# Reading mutations in a minibinder against YbeY

The target is endoribonuclease YbeY from Actinomycetota: MFVADEQSEVDIPVDHYGALSRYVLETEGVTGDVEFALLFVDEPVMADLNQTHMGKSGPTDVLAFPIDDDLGQVGRSPDGGSRRPATRDPVAMPGPRLLGDVVVCPTVASSNAAGNKGSYPHHDGSTRAEIDLLVVHGILHVLGHDHAEPGEEAIMKAAERRLLDGFAQRSGGDSR

The starting design is a 76-residue minibinder: PIRRYSDEELERYVDLIAEKAKKGKRAEVLLIFLEVIKNFSEEELEKVIKRLKARGADYYARQLEAKYEKRKRKQQ

Modelled complex:
Amino acid sequence: MFVADEQSEVDIPVDHYGALSRYVLETEGVTGDVEFALLFVDEPVMADLNQTHMGKSGPTDVLAFPIDDDLGQVGRSPDGGSRRPATRDPVAMPGPRLLGDVVVCPTVASSNAAGNKGSYPHHDGSTRAEIDLLVVHGILHVLGHDHAEPGEEAIMKAAERRLLDGFAQRSGGDSR
Amino acid sequence: PIRRYSDEELERYVDLIAEKAKKGKRAEVLLIFLEVIKNFSEEELEKVIKRLKARGADYYARQLEAKYEKRKRKQQ
């Protein structure tokens, strides 16, 4: 797992987002050798990504680039007869499991933060709270969650809230 | 993709990826990957991947290889 700050407009606590990303992956049942990249970029780079990937002009707040769409088979079987499925990338590739990339534009996030106050219980309108949400959102997309349908959107939002609340309780607010 | 890429053009893409990687410009490498995956033939992609590994860019070679395998599955 890798976190890179490739912009200078917003102060990014890289250790905090490393810890958040690890927490989300572990809580969602992603174990073993995995590769995942979280990238913070400026508006011009995000606009180029948004154009190339989505065909849209201008920057956006977050883009997700999943490697493998089989990740949605990460099942939960707490006490059931079926144990946790051994879901793997069906592509026979050597080395660690590749999950994909999440790219965040902190400048766009900062612009949206106040308007998104309350998106989860402790979202206080700060840039930190907004970026926390975008990182969790992006990782869930990489893991195969979607929000195209209303039922899927509700499930994804519930997962975001649980992950953000759980991280806040566990981390005690330390960025290291 | 209909356009064919010469060995010199492929080497230029490998040089660009390596340069961006050395400068810590991973998001710009991702941009190049999106173009390469969209436009290169299987043979051209294999050459780029091999040359990235030869330069010690194993991480990026693995990333490109994985994204290419996803493209192959989508073609079906």

The site spans a target helix bearing D48, L49 and T52, strands bearing F2, L39, F65 and D101, and loops that include E6, I67 to L71, and M93 to L98. Binder helix 2 lies against the target's E6, helix and nonpolar strand residues. Binder helix 4 follows the loops around I67 and M93.

All structures and binding effects described here come from computation, not from experiment. Each variant is made from, and compared with, the best design so far, called the working design.

## L31N

Problem: Binder L31, in helix 2, rests on target D48 and L49. What does a polar asparagine do here?

Solution: Predicted binding is weaker. N31 keeps only the contact with target L49, and binder R73 loses its salt bridge to target D70. An amide probably covers this helical surface less well than leucine.

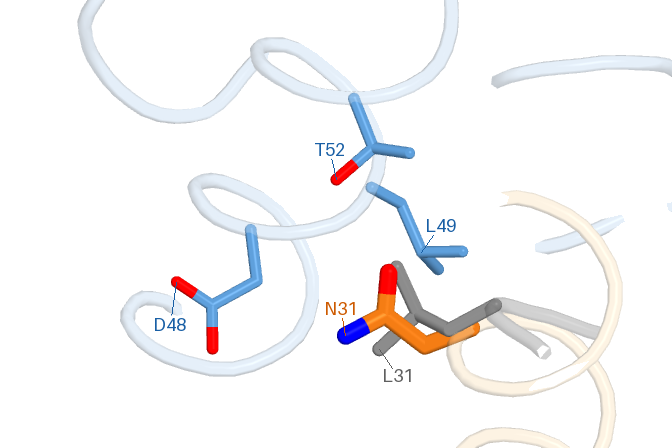
L31N beside target D48, L49 and T52, with the old side chain gray, the new one orange and target residues blue. These views use one predicted model apiece and draw its polar contacts as dashes; some don't hold up in repeat predictions, and the text doesn't count them.

## K38Q

Problem: Binder K38, in helix 2, has no lasting contact with the target. Does a neutral glutamine matter?

Solution: Predicted binding is essentially unchanged, so K38 stays. Q38 only grazes target T52, suggesting a peripheral position. Binder R62 gains a salt bridge to target E35, with no evident benefit.

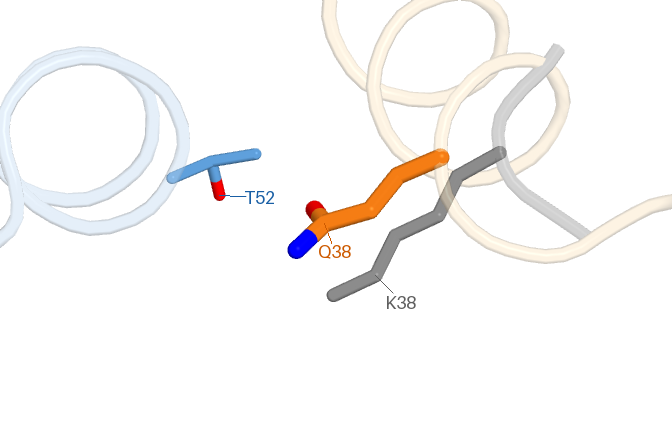
K38Q beside target T52.

## E28N+R62Q+E65D

Problem: Binder E28, in helix 2, makes no stable contact. In helix 4, R62 hydrogen-bonds to the backbone of target P94 and P96 and lies against G95 and L98, while E65 touches target M93. How does this trio fare?

Solution: The variant is predicted to bind far worse, and no reliable binding mode emerges. Losing arginine's reach to the loop backbone is a plausible cause, but the three effects cannot be separated.

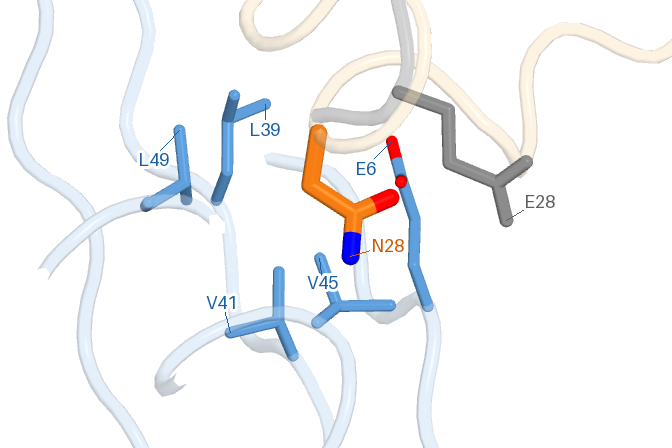
E28N, overlaid on the working design's pose, near target E6, L39, V41, V45 and L49.

## R73Y

Problem: Binder R73, in helix 4, forms salt bridges with target D68 and D70. What happens with tyrosine?

Solution: The variant scores level with the working design and is not kept. Y73 finds no steady partner, but binder K70 now pairs with target D68, which may compensate.

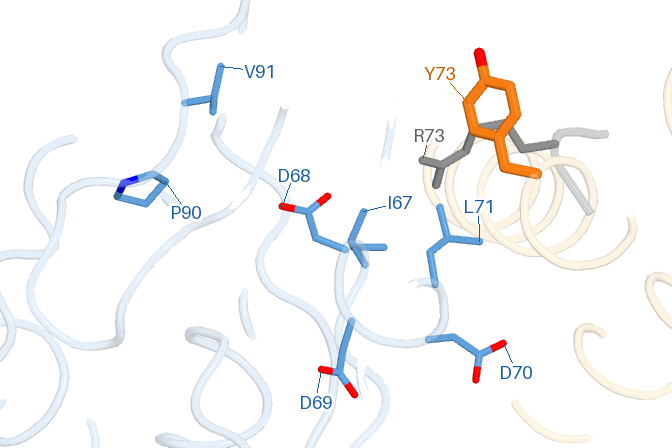
R73Y near target I67, D68, D69, D70 and L71.

## R26A+A27L+K70R

Problem: In binder helix 2, R26 lies on target F2 and L39, and both R26 and A27 hydrogen-bond through their backbones to target E6. Binder K70, in helix 4, bonds to the backbone of target P66 and touches I67. What follows from changing all three?

Solution: The combination is computed to be strongly unfavorable, leaving the binder's placement uncertain. Lost packing at 26 or added bulk at 27 could be responsible, though neither is isolated.

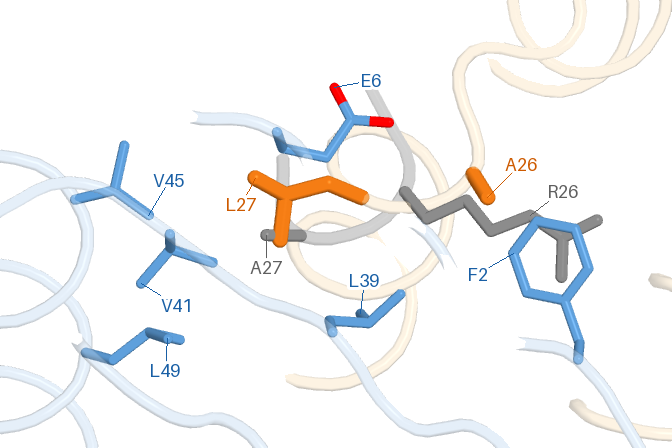
A27L and R26A near target F2, E6, L39, V41, V45 and L49.

## A27I

Problem: Binder A27 contacts target E6 through its backbone. What does isoleucine alone do here?

Solution: Predicted binding is much weaker, with no dependable pose. The branched side chain probably keeps the start of helix 2 from approaching target E6 closely.

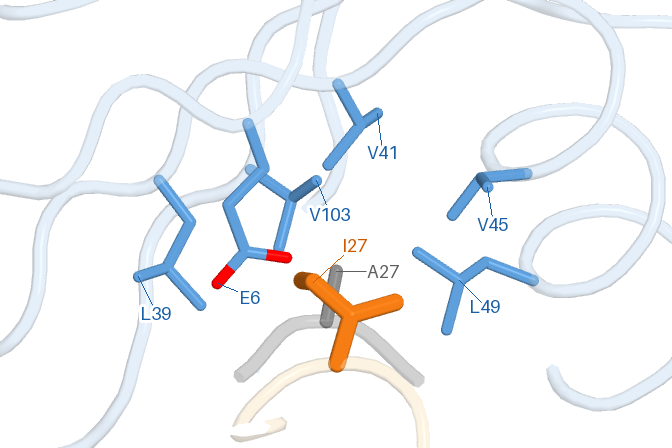
A27I near target E6, L39, V41, V45, L49 and V103.

## A27F

Problem: Binder A27, bonded to target E6, has nonpolar target residues nearby. How does an aromatic ring fare?

Solution: This variant scores far below the working design and cannot be placed with confidence. Phenylalanine suits nonpolar neighbors chemically, but there appears to be no room for it.

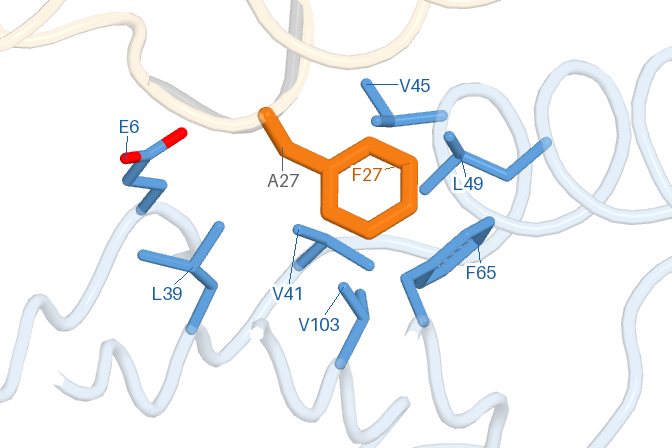
A27F, overlaid on the working design's pose, near target E6, L39, V41, V45, L49 and F65.

## L31F

Problem: Binder L31 sits against target D48 and L49. What does a larger hydrophobic residue do?

Solution: The mutation is computed to be unfavorable. F31 keeps both contacts and adds target T52. Binder K74 gains a salt bridge to target D69, while binder R73 loses one to D70. The contacts do not explain the decline, although a rigid ring may fit less comfortably than leucine.

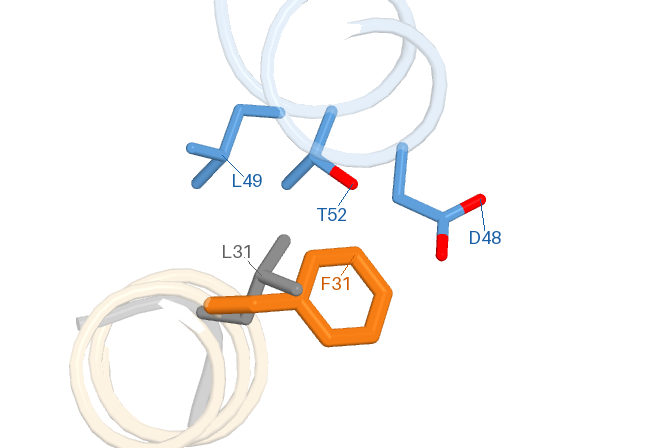
L31F beside target D48, L49 and T52.

## A27K

Problem: Binder A27 bonds through its backbone to the acidic target E6. What about a positively charged lysine?

Solution: Predicted binding is far weaker, and again no pose is trustworthy. Branched, aromatic and charged replacements all fare alike, which points to size as the likely obstacle.

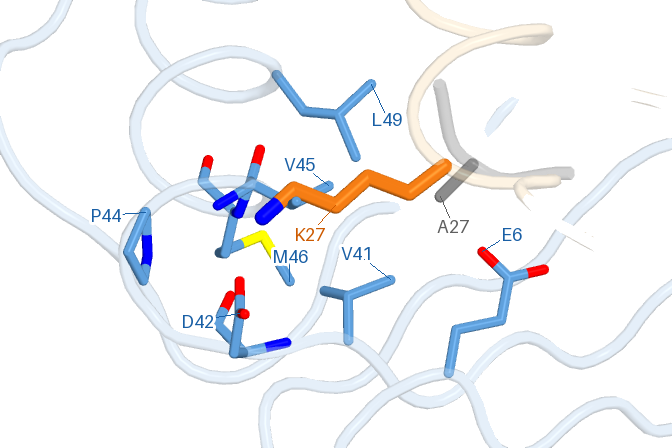
A27K, overlaid on the working design's pose, near target E6, V41, D42, V45 and L49.

## L31K+R62M+R73F

Problem: Binder L31 touches target D48 and L49, binder R62 holds the target loop from P94 to L98, and binder R73 pairs with target D68 and D70. What is the effect of adding one charge and removing two?

Solution: The variant is predicted to bind worse. K31 keeps its packing and gains a salt bridge to target D48, but M62 touches only target L98, and F73 has no stable partner. Methionine cannot donate arginine's hydrogen bonds, which may contribute to the joint loss.

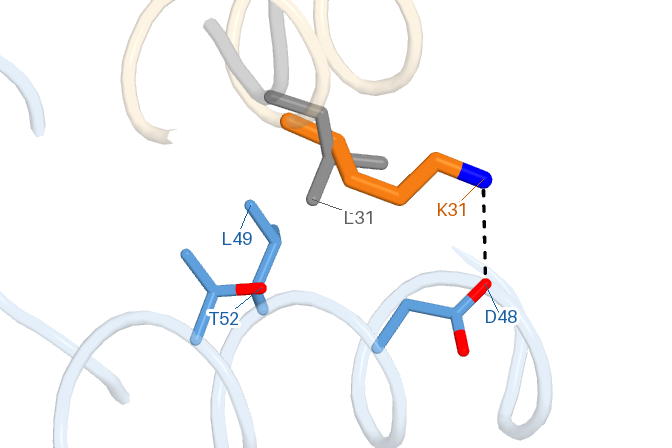
L31K beside target D48, L49 and T52.

## K25R

Problem: Binder K25, in the loop before helix 2, only brushes target E6. Does arginine behave differently?

Solution: Predicted binding hardly moves, so K25 stays. R25 is just as marginal a partner for target E6. Elsewhere, binder L31 gains contact with target T52 and binder R73 loses its bridge to target D70.

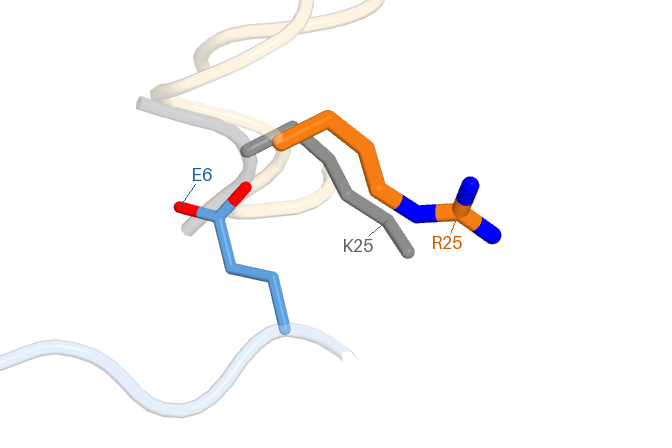
K25R beside target E6.

## G24F+R26V+L34N

Problem: Binder G24, in the same loop, grazes target E6. Binder R26 covers target F2 and L39 and bonds to E6, and binder L34, in helix 2, covers target T52 and F65. How do these replacements fare together?

Solution: The variant scores well below the working design, with no credible pose. Valine and asparagine may strip away nonpolar packing, and phenylalanine may distort the loop. Their shares are unknown.

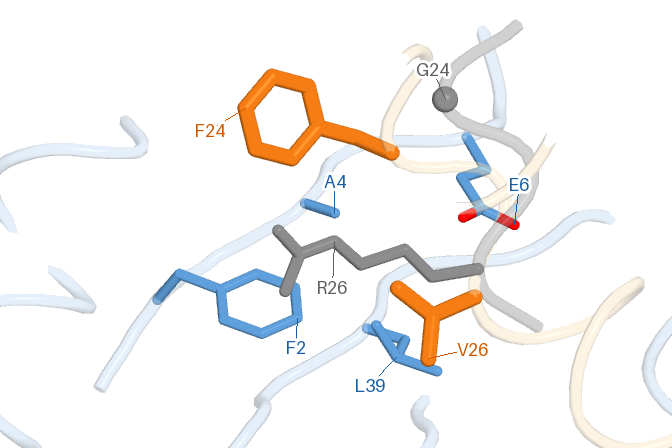
R26V and G24F near target F2, A4, E6 and L39.

## K38Q+Q63K+K67H

Problem: Binder K38 has no steady partner. In binder helix 4, Q63 lightly touches target I67, L98 and D101, while K67 packs against target I67 and pairs with D101. What does rearranging these charges do?

Solution: Predicted binding is stronger, and this becomes the working design. K63 takes over the salt bridge to target D101, both K63 and H67 lie against target I67, and Q38 grazes target T52. Binder R73 loses its bridge to target D70. Since K38Q alone is neutral, the helix 4 pair probably matters most, perhaps because position 63 presents the charge better.

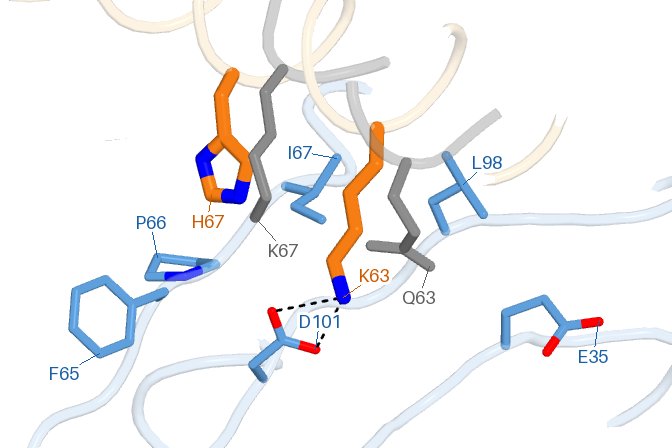
Q63K and K67H near target F65, P66, I67, L98 and D101.

## Y59Q+K63R+H67I

Problem: In binder helix 4, Y59 rests on target E35 and L98, K63 pairs with target D101, and both K63 and H67 touch target I67. What happens when all three change?

Solution: The set is computed to be unfavorable, and the binder shifts. R63 and the binder's new I67 keep their predecessors' contacts, but Q59 only skims target E35. Binder R62 loses its packing on target L98, and binder K70 its packing on target P66. Removing the tyrosine ring may loosen this region, although no variant tests that alone.

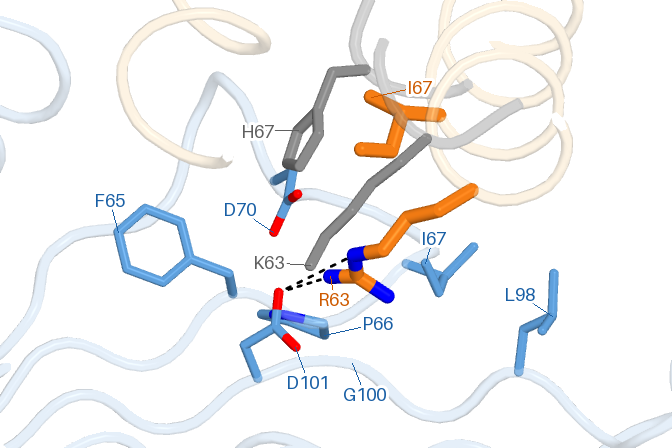
K63R and H67I near target F65, P66, I67, L98 and D101.

## R26L+L34M+K70L

Problem: Binder R26 contacts target F2, L39 and E6, binder L34 touches target T52 and F65, and binder K70 bonds to and packs against target P66. How do three nonpolar replacements fare?

Solution: The variant scores about even with the working design and is not kept. L26 preserves arginine's contacts, suggesting that they need no charge. M34 extends to target H53 and L71, while L70 gives up the hydrogen bond and touches target D68. Other packing shifts, and binder R73 loses a salt bridge to target D69. Gains and losses may cancel.

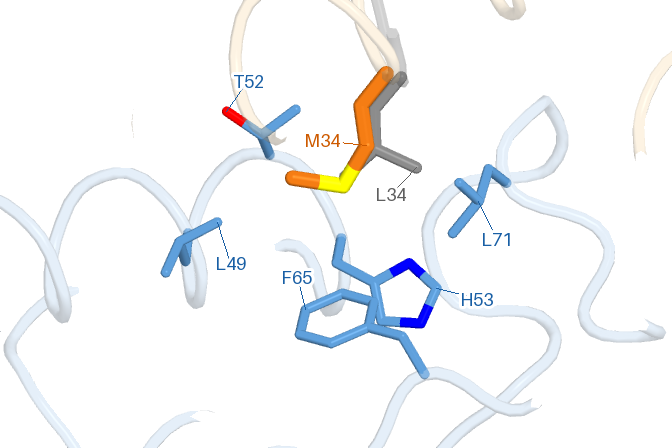
L34M, with the earlier binder overlaid on the new pose, near target L49, T52, H53, F65 and L71.

## A27G

Problem: Binder A27 makes its backbone hydrogen bond to target E6. What does removing its methyl group do?

Solution: The mutation is computed to be neutral, so A27 stays. G27 keeps the bond, though binder R73 loses its bridge to target D69. This fits a position that needs a close backbone approach and gains little from a side chain.

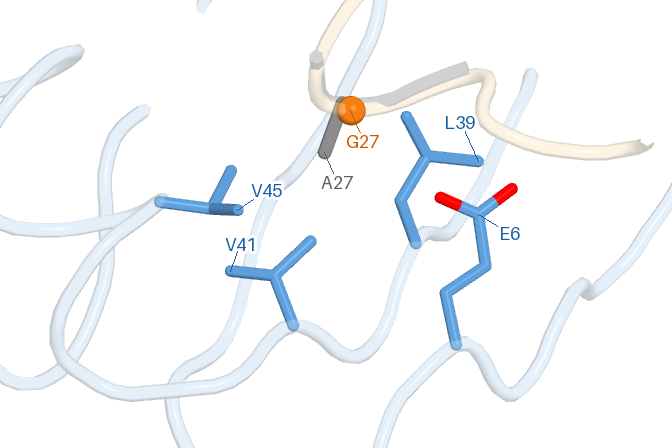
A27G near target E6, L39, V41 and V45.

## A66G

Problem: Binder A66, in helix 4, makes only glancing contact with target I67. What does glycine do here?

Solution: Predicted binding is much stronger, and this becomes the working design. G66 lightly touches target I67, M93 and L98. Binder R62 gains packing on target P96, binder K70 moves its packing from target P66 to I67, and binder R73 bonds to the backbone of target I67. Binder K63 loses contact with target I67, and binder R73 its bridge to target D69. Glycine usually destabilizes helices, but here losing the methyl may let the helix settle closer to the target loops.

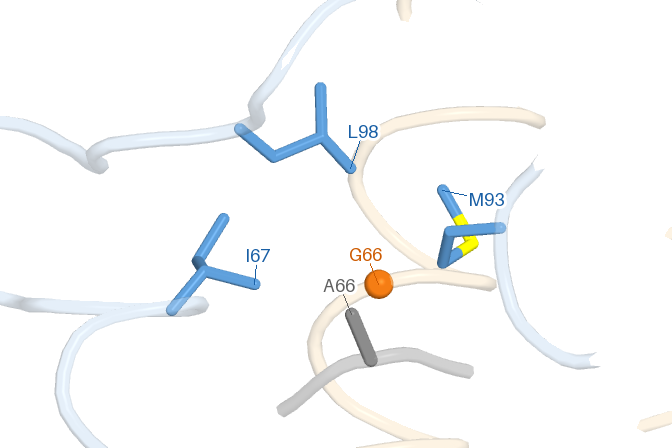
A66G near target I67, M93 and L98.

## What the predictions favor against YbeY

The best design carries K38Q+Q63K+A66G+K67H and is predicted to bind far better than the start, with a confidently modelled interface.

Its sequence is: PIRRYSDEELERYVDLIAEKAKKGKRAEVLLIFLEVIQNFSEEELEKVIKRLKARGADYYARKLEGHYEKRKRKQQ

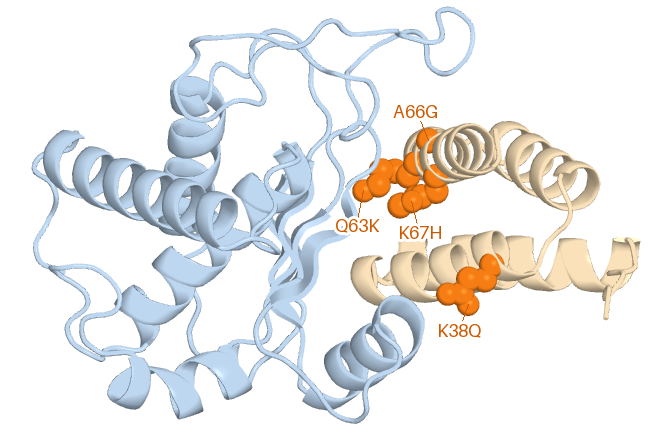
The final complex, with the target pale blue, the binder pale orange and side chains that differ from the start as orange spheres.

In binder helix 2, the predictions favor backbone hydrogen bonds from positions 26 and 27 to target E6, with alanine or glycine at 27. Position 26 appears to need enough nonpolar length to cover target F2 and L39. Leucines at binder 30, 31 and 34 cover the target's L49, T52 and F65 patch.

In binder helix 4, they favor glycine at 66, arginine at 62 for the backbone of target P94 and P96, and lysine at 63 for target D101, alongside histidine at 67 against target I67. Binder E65 rests on target M93, and binder K70 and R73 engage the target's P66 to L71 stretch, though R73 is replaceable in the starting design.

The predictions argue against anything larger than alanine at binder position 27 and against asparagine or phenylalanine at 31. Replacing binder R62 or Y59 also looks risky, though that evidence comes only from combined mutations.